# Substitutions in a nanobody against a Streptomyces phosphatase

The nanobody covers a patch of its target, a Streptomyces phosphatase, where arginine-bearing helices meet loops carrying alanine, glycine, histidine and tryptophan. All structures and binding changes here are computed, not measured: they come from a model that assesses predicted interfaces.

Target sequence: MEHRTGDLFTADDVDALAHGCNCAGAMGRGIAVEFRRRWPDMYREYRARCLDGRLTEGGLFPWRAPDGLMVYNLGTQAHWRTPATLAAVTSAVGTMLEHAHQHGVRRIALPKIAAGHGGLAWPDVESAIDGITRPDGVRLIVYTLGES

Starting nanobody: EVQLVESGGGLVQPGGSLRLSCAASGRGFSAFVLAWYRQAPGKGRELVAGILPNGRAFYADSVKGRFTISRDNAKNTLYLQMNSLRPEDTAVYYCVAEDFRDDDDDDDDDGIIAYWGQGTLVTVSS

Predicted structure:
Amino acid sequence: MEHRTGDLFTADDVDALAHGCNCAGAMGRGIAVEFRRRWPDMYREYRARCLDGRLTEGGLFPWRAPDGLMVYNLGTQAHWRTPATLAAVTSAVGTMLEHAHQHGVRRIALPKIAAGHGGLAWPDVESAIDGITRPDGVRLIVYTLGES
Amino acid sequence: EVQLVESGGGLVQPGGSLRLSCAASGRGFSAFVLAWYRQAPGKGRELVAGILPNGRAFYADSVKGRFTISRDNAKNTLYLQMNSLRPEDTAVYYCVAEDFRDDDDDDDDDGIIAYWGQGTLVTVSS
Repeated sequence: MEHRTGDLFTADDVDALAHGCNCAGAMGRGIAVEFRRRWPDMYREYRARCLDGRLTEGGLFPWRAPDGLMVYNLGTQAHWRTPATLAAVTSAVGTMLEHAHQHGVRRIALPKIAAGHGGLAWPDVESAIDGITRPDGVRLIVYTLGES
Repeated sequence: EVQLVESGGGLVQPGGSLRLSCAASGRGFSAFVLAWYRQAPGKGRELVAGILPNGRAFYADSVKGRFTISRDNAKNTLYLQMNSLRPEDTAVYYCVAEDFRDDDDDDDDDGIIAYWGQGTLVTVSS
């Protein structure tokens, strides 16, 4: 995995952004707030998929912005009060990598998913993601905000 | 704009069963994520079980296989069937209706709107 310091939303050399989501329909904490603010149509569809069962733990909701940017919503938690699991992360990221390969998405920027509010230690998450067989031509770039 | 009233708590021996009910007044449950939380003496509130509008349930690890959450949207009622009760299940149990509002006028950190019942006491003791 490539690592960068900076604001994920300023990346201009990626085809997609990804982030972790609960499957109960809220983007109310952390970086998810900015995803909801930027793409209200995506949020409305994400919420509908949570509430009718189309997005569950380990699942994926891919959404294409009007400008062509892909957004991957990774179902890492059952509810905003339950922790993420490595199984859900591995399943959701694996599905994303296959989707990206099939749709010509080459470079995906993401934060340290499932850490923080998701309750997992980032080294464990990173190790699990690194263990997934990545399709040729798909790269993950992890963004971390600076120390400031 | 919704009021929740729990019932069904009481004293029960270890290994026993209770069924909690939560009735809504004012407004129906059909769009909410519904949940049971509990608070043991000297501890914080913790999620016990939740159920989405489509009926998909999720549980805390400590109650999986012993508790079953269900909802009846026609009756505006949430249930928790508690089997194989243990002394550590002793707590005040709260019915909660949860929603996320996409506006910024009344929540300070995450936009979650939660309506809480008054609670019903469950005591598991010999």

Numbering runs sequentially along each chain rather than following an antibody scheme. Each mutant is made from the template, the best design so far. CDR1, CDR2 and CDR3 are the nanobody's binding loops.

## A114E

Problem: What does A114E do in CDR3?

Solution: The modelled interface improves, and this mutant becomes the template. Ala114 has no lasting contact with the target, whereas Glu114 forms a salt bridge with target Arg81. That charge pairing probably outweighs the packing lost elsewhere, against target Leu51 and Gly28.

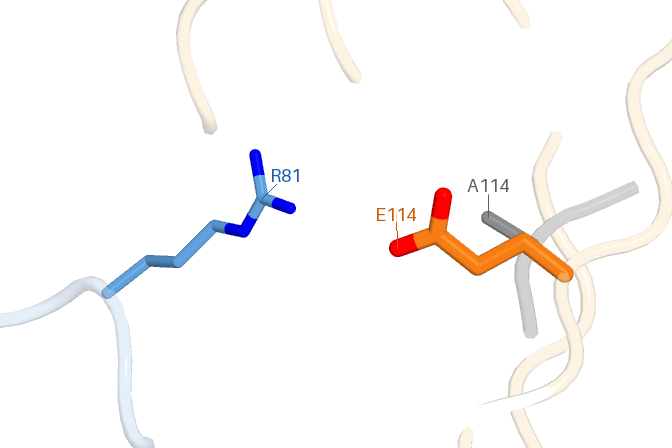
A114E beside target Arg81, with the old side chain gray, the new one orange and the target blue. These views use one predicted model apiece and draw its polar contacts as dashes; the text goes by what most predictions agree on, which may be fewer bonds.

## R56S and E98M

Problem: How does R56S in CDR2 fare with E98M in CDR3?

Solution: Predicted binding is far weaker, and the nanobody cannot be placed reliably. In the template, Arg56 hydrogen-bonds to the target backbone at Cys23, Cys50 and Leu55, while Glu98 hydrogen-bonds to target His79 and rests against Trp80. Serine lacks arginine's reach and methionine lacks a carboxylate; either could matter.

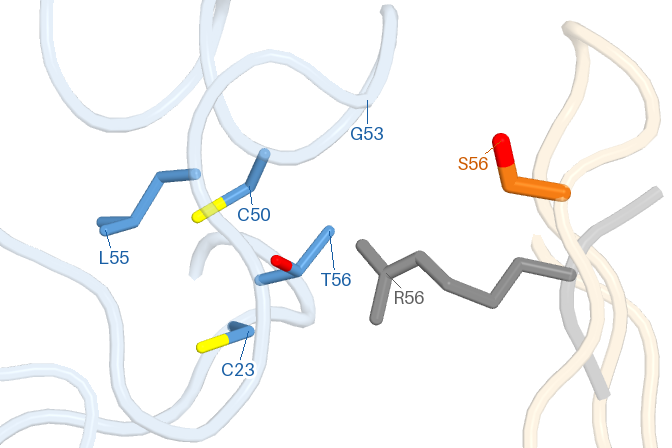
R56S near target Cys23, Cys50, Leu55 and Thr56.

## P53F, N54I, D110L and I112K

Problem: What if P53F and N54I in CDR2 join D110L and I112K in CDR3?

Solution: The modelled interface deteriorates sharply, leaving no trustworthy arrangement. The template's Pro53 and Asn54 meet target Leu51 and Asp52, its Asp110 grazes Gly28 and Arg36, and its Ile112 sits against Ala26 and Trp80. Lysine may suit that last, nonpolar spot poorly, though no substitution is isolated.

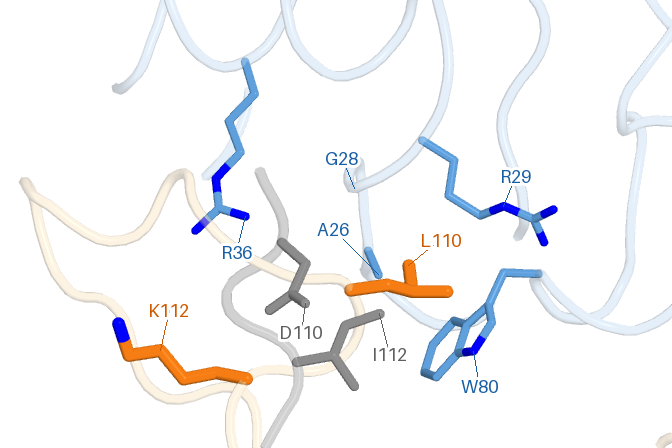
D110L and I112K near target Ala26, Gly28, Arg36 and Trp80.

## N54Q, R56F, F58L and I112L

Problem: What follows from N54Q, R56F and F58L in CDR2, plus I112L?

Solution: The set is expected to reduce affinity greatly, and no dependable complex emerges. It removes the nanobody's Phe58 ring from target Ala78 and His79 while reshaping its contacts with Asp52, Thr56 and Trp80, perhaps too much change at once.

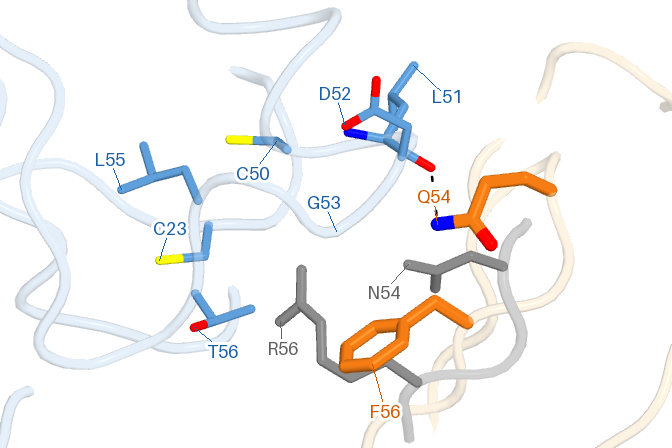
N54Q and R56F near target Cys50, Asp52 and Thr56.

## A31G, R56D, F58H and F100V

Problem: How do A31G, R56D, F58H and F100V, spanning all three loops, affect binding?

Solution: Predicted binding is much weaker, with the placement uncertain. The nanobody's Ala31 has no steady partner, but its Phe100 lies against target Ala26, Tyr43 and Arg47. Shrinking that side chain accompanies a charge reversal and a more polar ring in CDR2, so the cause is unresolved.

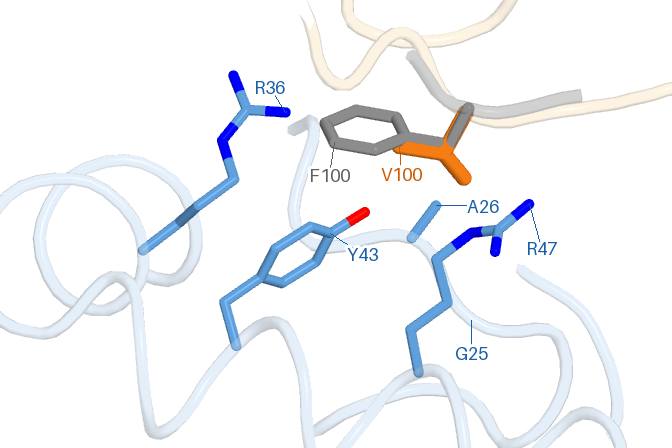
F100V near target Ala26, Tyr43 and Arg47.

## R101T

Problem: What does R101T do in CDR3?

Solution: Predicted binding is essentially unchanged, so the template stays. Arg101 has no persistent target contact to lose, and Thr101 only brushes target Arg36. A new salt bridge from nanobody Asp102 to target Arg44 brings no evident net gain.

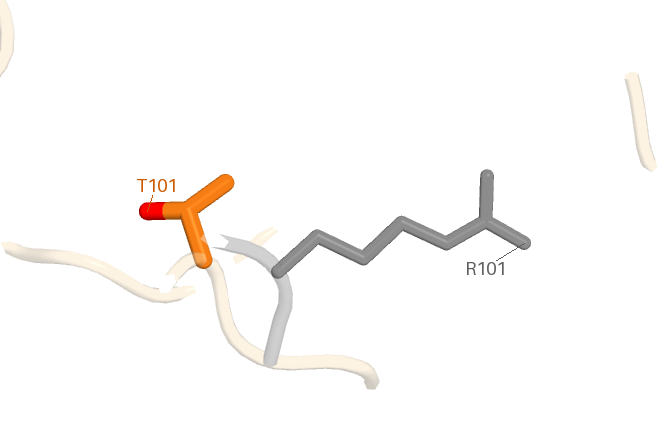
R101T, with no target residue close enough to draw.

## F58Y, E98D, F100P and D107S

Problem: What happens when F58Y accompanies E98D, F100P and D107S in CDR3?

Solution: The modelled interface deteriorates severely, and the bound geometry is unclear. Aspartate may fall short of target His79, proline may distort the loop near Tyr43, and tyrosine adds a hydroxyl beside Ala78. The nanobody's Asp107, which leans on target Arg37, is also replaced.

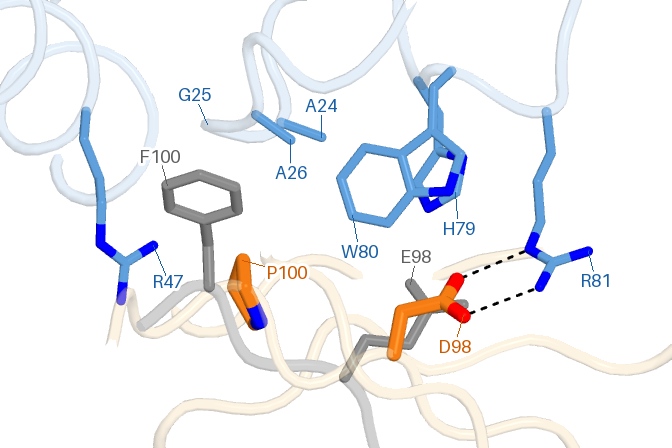
F100P and E98D near target Ala26, Arg47, His79 and Trp80.

## L52Y

Problem: How does L52Y fare in CDR2?

Solution: This substitution alone is expected to reduce affinity greatly. Leu52 fits against target Ala24, where a larger, rigid tyrosine probably lacks room, although there is no reliable structure to confirm a clash.

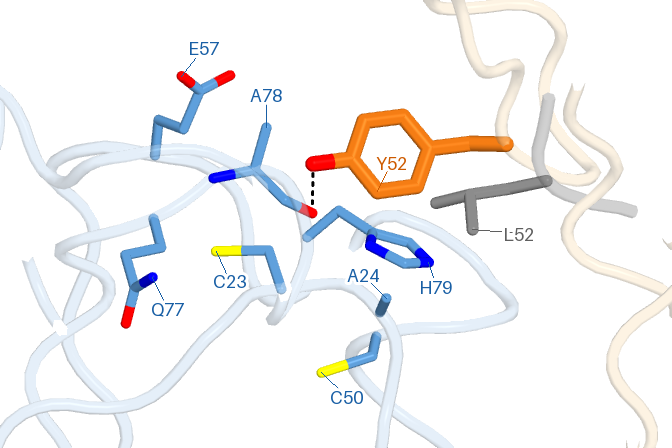
L52Y near target Cys23, Ala24 and His79.

## F58M

Problem: What is the effect of F58M in CDR2?

Solution: Predicted binding is weaker. Methionine keeps phenylalanine's partners, target Ala78 and His79, so the contacts alone do not explain the loss. A flexible chain may fit this surface less snugly than a flat phenyl ring.

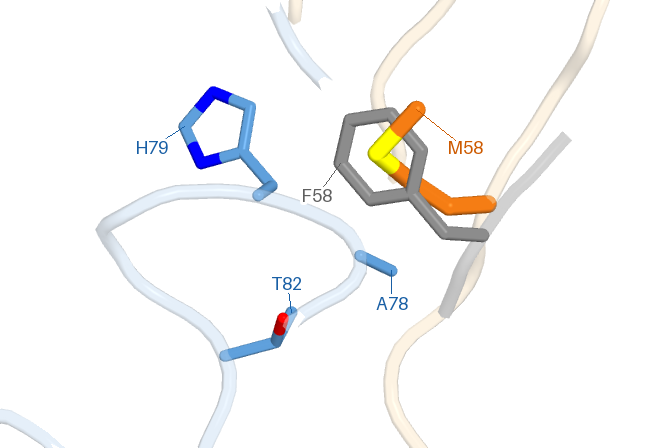
F58M beside target Ala78, His79 and Thr82.

## R56N and E114A

Problem: What if R56N comes with the reversion E114A?

Solution: The modelled interface holds about level, and neither substitution is kept. Asn56 only skims target Thr56, losing arginine's backbone hydrogen bonds, and Ala114 gives up the bridge to target Arg81. The nanobody's Asn54 may compensate, gaining a hydrogen bond to the target's Cys50 backbone and contact with Leu51.

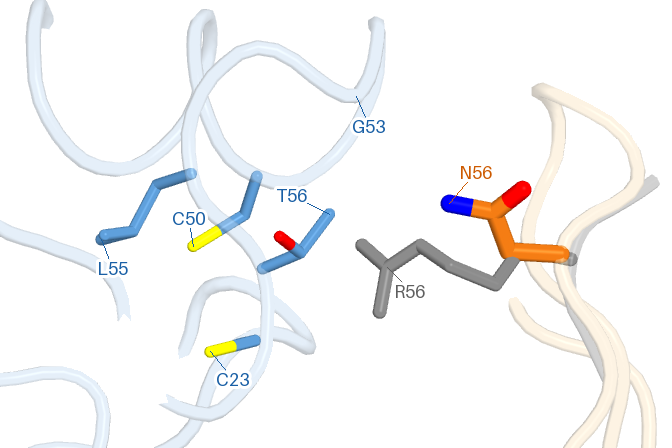
R56N near target Cys23, Cys50 and Thr56.

## R56N

Problem: What does R56N do alone?

Solution: Expected affinity stays about the same, as does the template. Asn56 lightly touches target Gly53 and Thr56 in place of arginine's backbone hydrogen bonds, suggesting that those bonds are dispensable. Since R56N fares similarly with or without Glu114, that glutamate's benefit may depend on context.

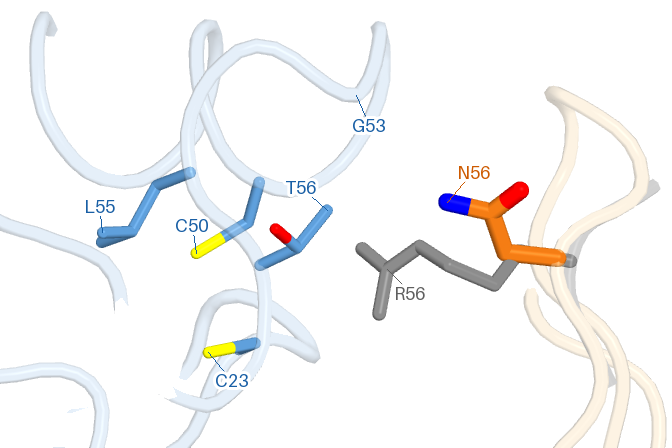
R56N near target Gly53, Leu55 and Thr56.

## R56Y, F58Y, D110W and I112L

Problem: How do R56Y, F58Y, D110W and I112L behave together?

Solution: Predicted binding is far weaker. Tyr58 adds a hydrogen bond to target His79 and contact with Thr82, and Trp110 settles against target Gly28. However, Tyr56 merely grazes target Glu57, and Leu112 keeps target Trp80 but loses Ala26. These mixed changes do not readily explain so large a drop.

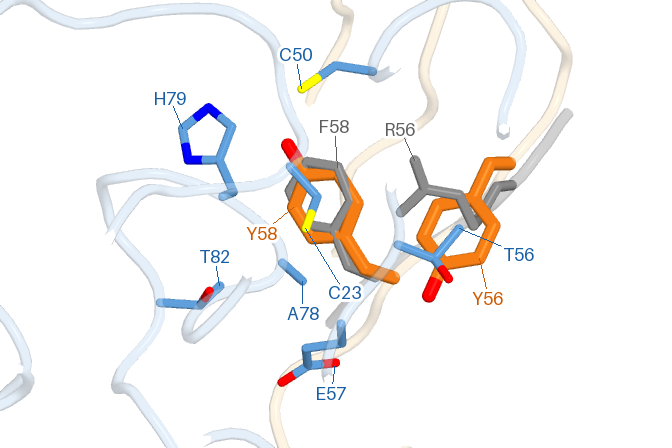
F58Y and R56Y near target Glu57, Ala78, His79 and Thr82.

## V33I and D107N

Problem: What comes of V33I in CDR1 with D107N in CDR3?

Solution: The pair is expected to enhance affinity, and both enter the template. Val33 scarcely reaches target Ala24, Leu51 and His79, whereas Ile33 nestles against Ala24, Leu51 and Trp80. Its extra carbon plausibly fills a hydrophobic gap, though the credit cannot be separated from Asn107, which trades target Arg37 for a glancing contact with Arg36. The nanobody's Asp99 loses its salt bridge to target Arg47.

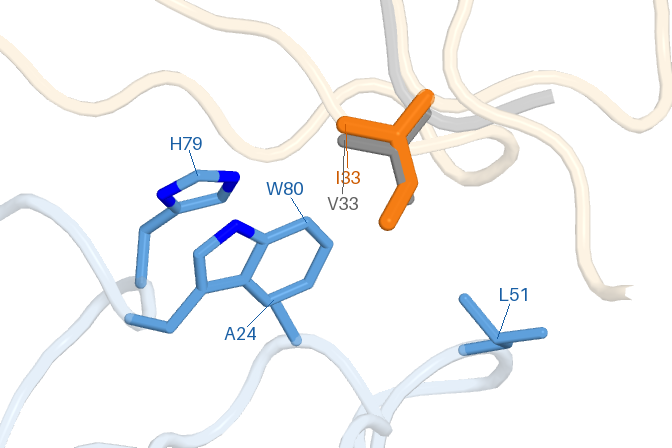
V33I among target Ala24, Leu51, His79 and Trp80.

## F58L and D103E

Problem: How does F58L fare with D103E in CDR3?

Solution: The modelled interface deteriorates. Leu58 still meets target Ala78 and His79, but Glu103 loses aspartate's salt bridges to target Arg44 and Arg47, although nanobody Asp99 regains Arg47. The missing ring, the displaced charge or both could be responsible.

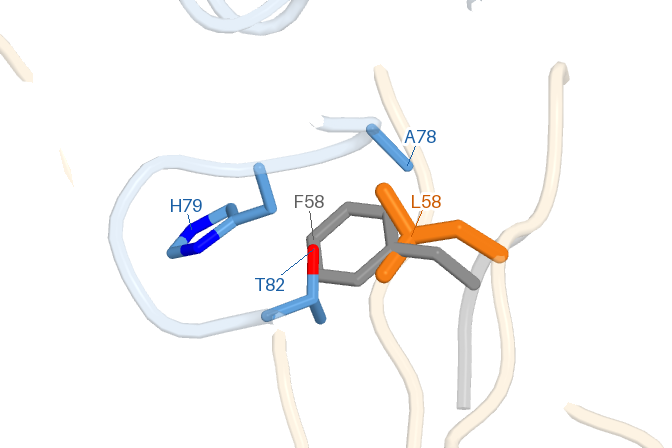
F58L beside target Ala78, His79 and Thr82.

## N54Y, F100V, R101T and I112V

Problem: What if N54Y in CDR2 joins F100V, R101T and I112V in CDR3?

Solution: Predicted binding is stronger, and all four are carried forward. Tyr54 lies across target Leu51, Asp52 and Gly53, which asparagine only brushes. Val100 keeps target Gly25 and Arg47 and exchanges Ala26 and Leu51 for Trp80, which Val112 also touches. Backbone hydrogen bonds now link Val100 to target Arg47 and Thr101 to target Tyr43, while Arg56 loses those to target Cys23 and Cys50. Smaller side chains may let CDR3 settle closer, but no single substitution can be credited.

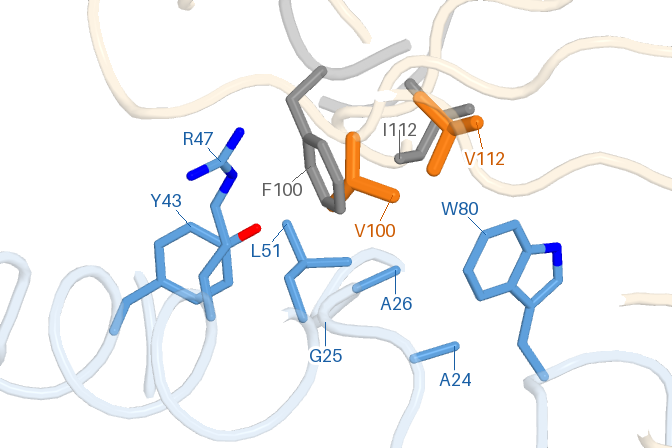
F100V and I112V near target Gly25, Arg47 and Trp80.

## F58R and D102L

Problem: What results from F58R with D102L in CDR3?

Solution: This mutant is expected to reduce affinity sharply. Arg58 gains a salt bridge to target Glu57 and keeps Ala78, but leaves His79. Leu102 touches target Arg47 as well as Arg44, yet offers neither a negative charge. The new bridge apparently cannot repay the lost ring and acid.

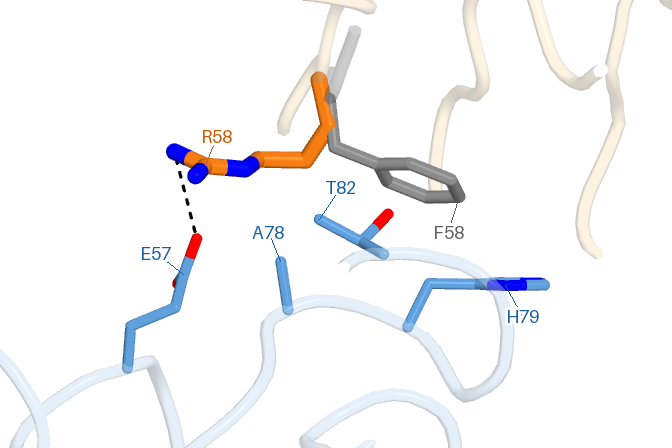
F58R near target Glu57, Ala78 and His79.

## Y54N and E98R

Problem: How does the reversion Y54N fare with E98R?

Solution: Predicted binding is far weaker, with no credible docked arrangement. The mutant gives up tyrosine's coverage of target Leu51 to Gly53 and glutamate's hydrogen bond to target His79. Arginine may also be repelled by target Arg81, but these effects cannot be separated.

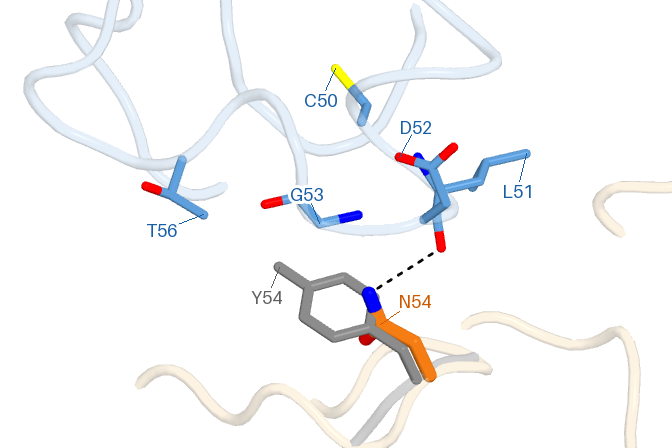
Y54N near target Leu51, Asp52 and Gly53.

## What this target wants from a binder

The best design carries V33I, N54Y, F100V, R101T, D107N, I112V and A114E. Its interface is confidently modelled, and its predicted binding is far stronger than the starting nanobody's.

Final sequence: EVQLVESGGGLVQPGGSLRLSCAASGRGFSAFILAWYRQAPGKGRELVAGILPYGRAFYADSVKGRFTISRDNAKNTLYLQMNSLRPEDTAVYYCVAEDVTDDDDDNDDDGVIEYWGQGTLVTVSS

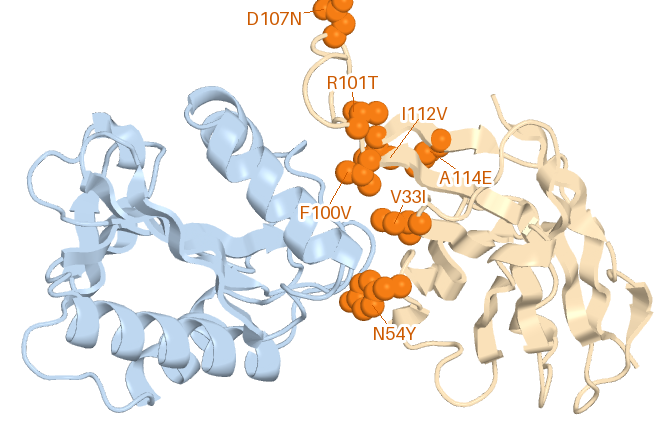
The final complex, with the target pale blue, the nanobody pale orange and the substituted side chains as orange spheres.

The predictions favor aliphatic side chains around target Ala24, Leu51 and Trp80, supplied by the nanobody's Ile33, Leu52, Val100 and Val112. They favor rings alongside: Tyr54 over target Leu51 to Gly53, and Phe58 against target Ala78 and His79. The preferred polar contacts pair Glu98 with target His79 and Glu114 with target Arg81, with backbone hydrogen bonds joining CDR3 to target Tyr43 and Arg47.

The clearest substitutions to avoid are L52Y and F58M, each of which weakens predicted binding alone. Every mutant replacing Phe58 or Glu98 fares worse, although Glu98 changes only in combinations. Position 56 tolerates asparagine, and added hydrogen bonds or salt bridges do not by themselves ensure a better modelled interface.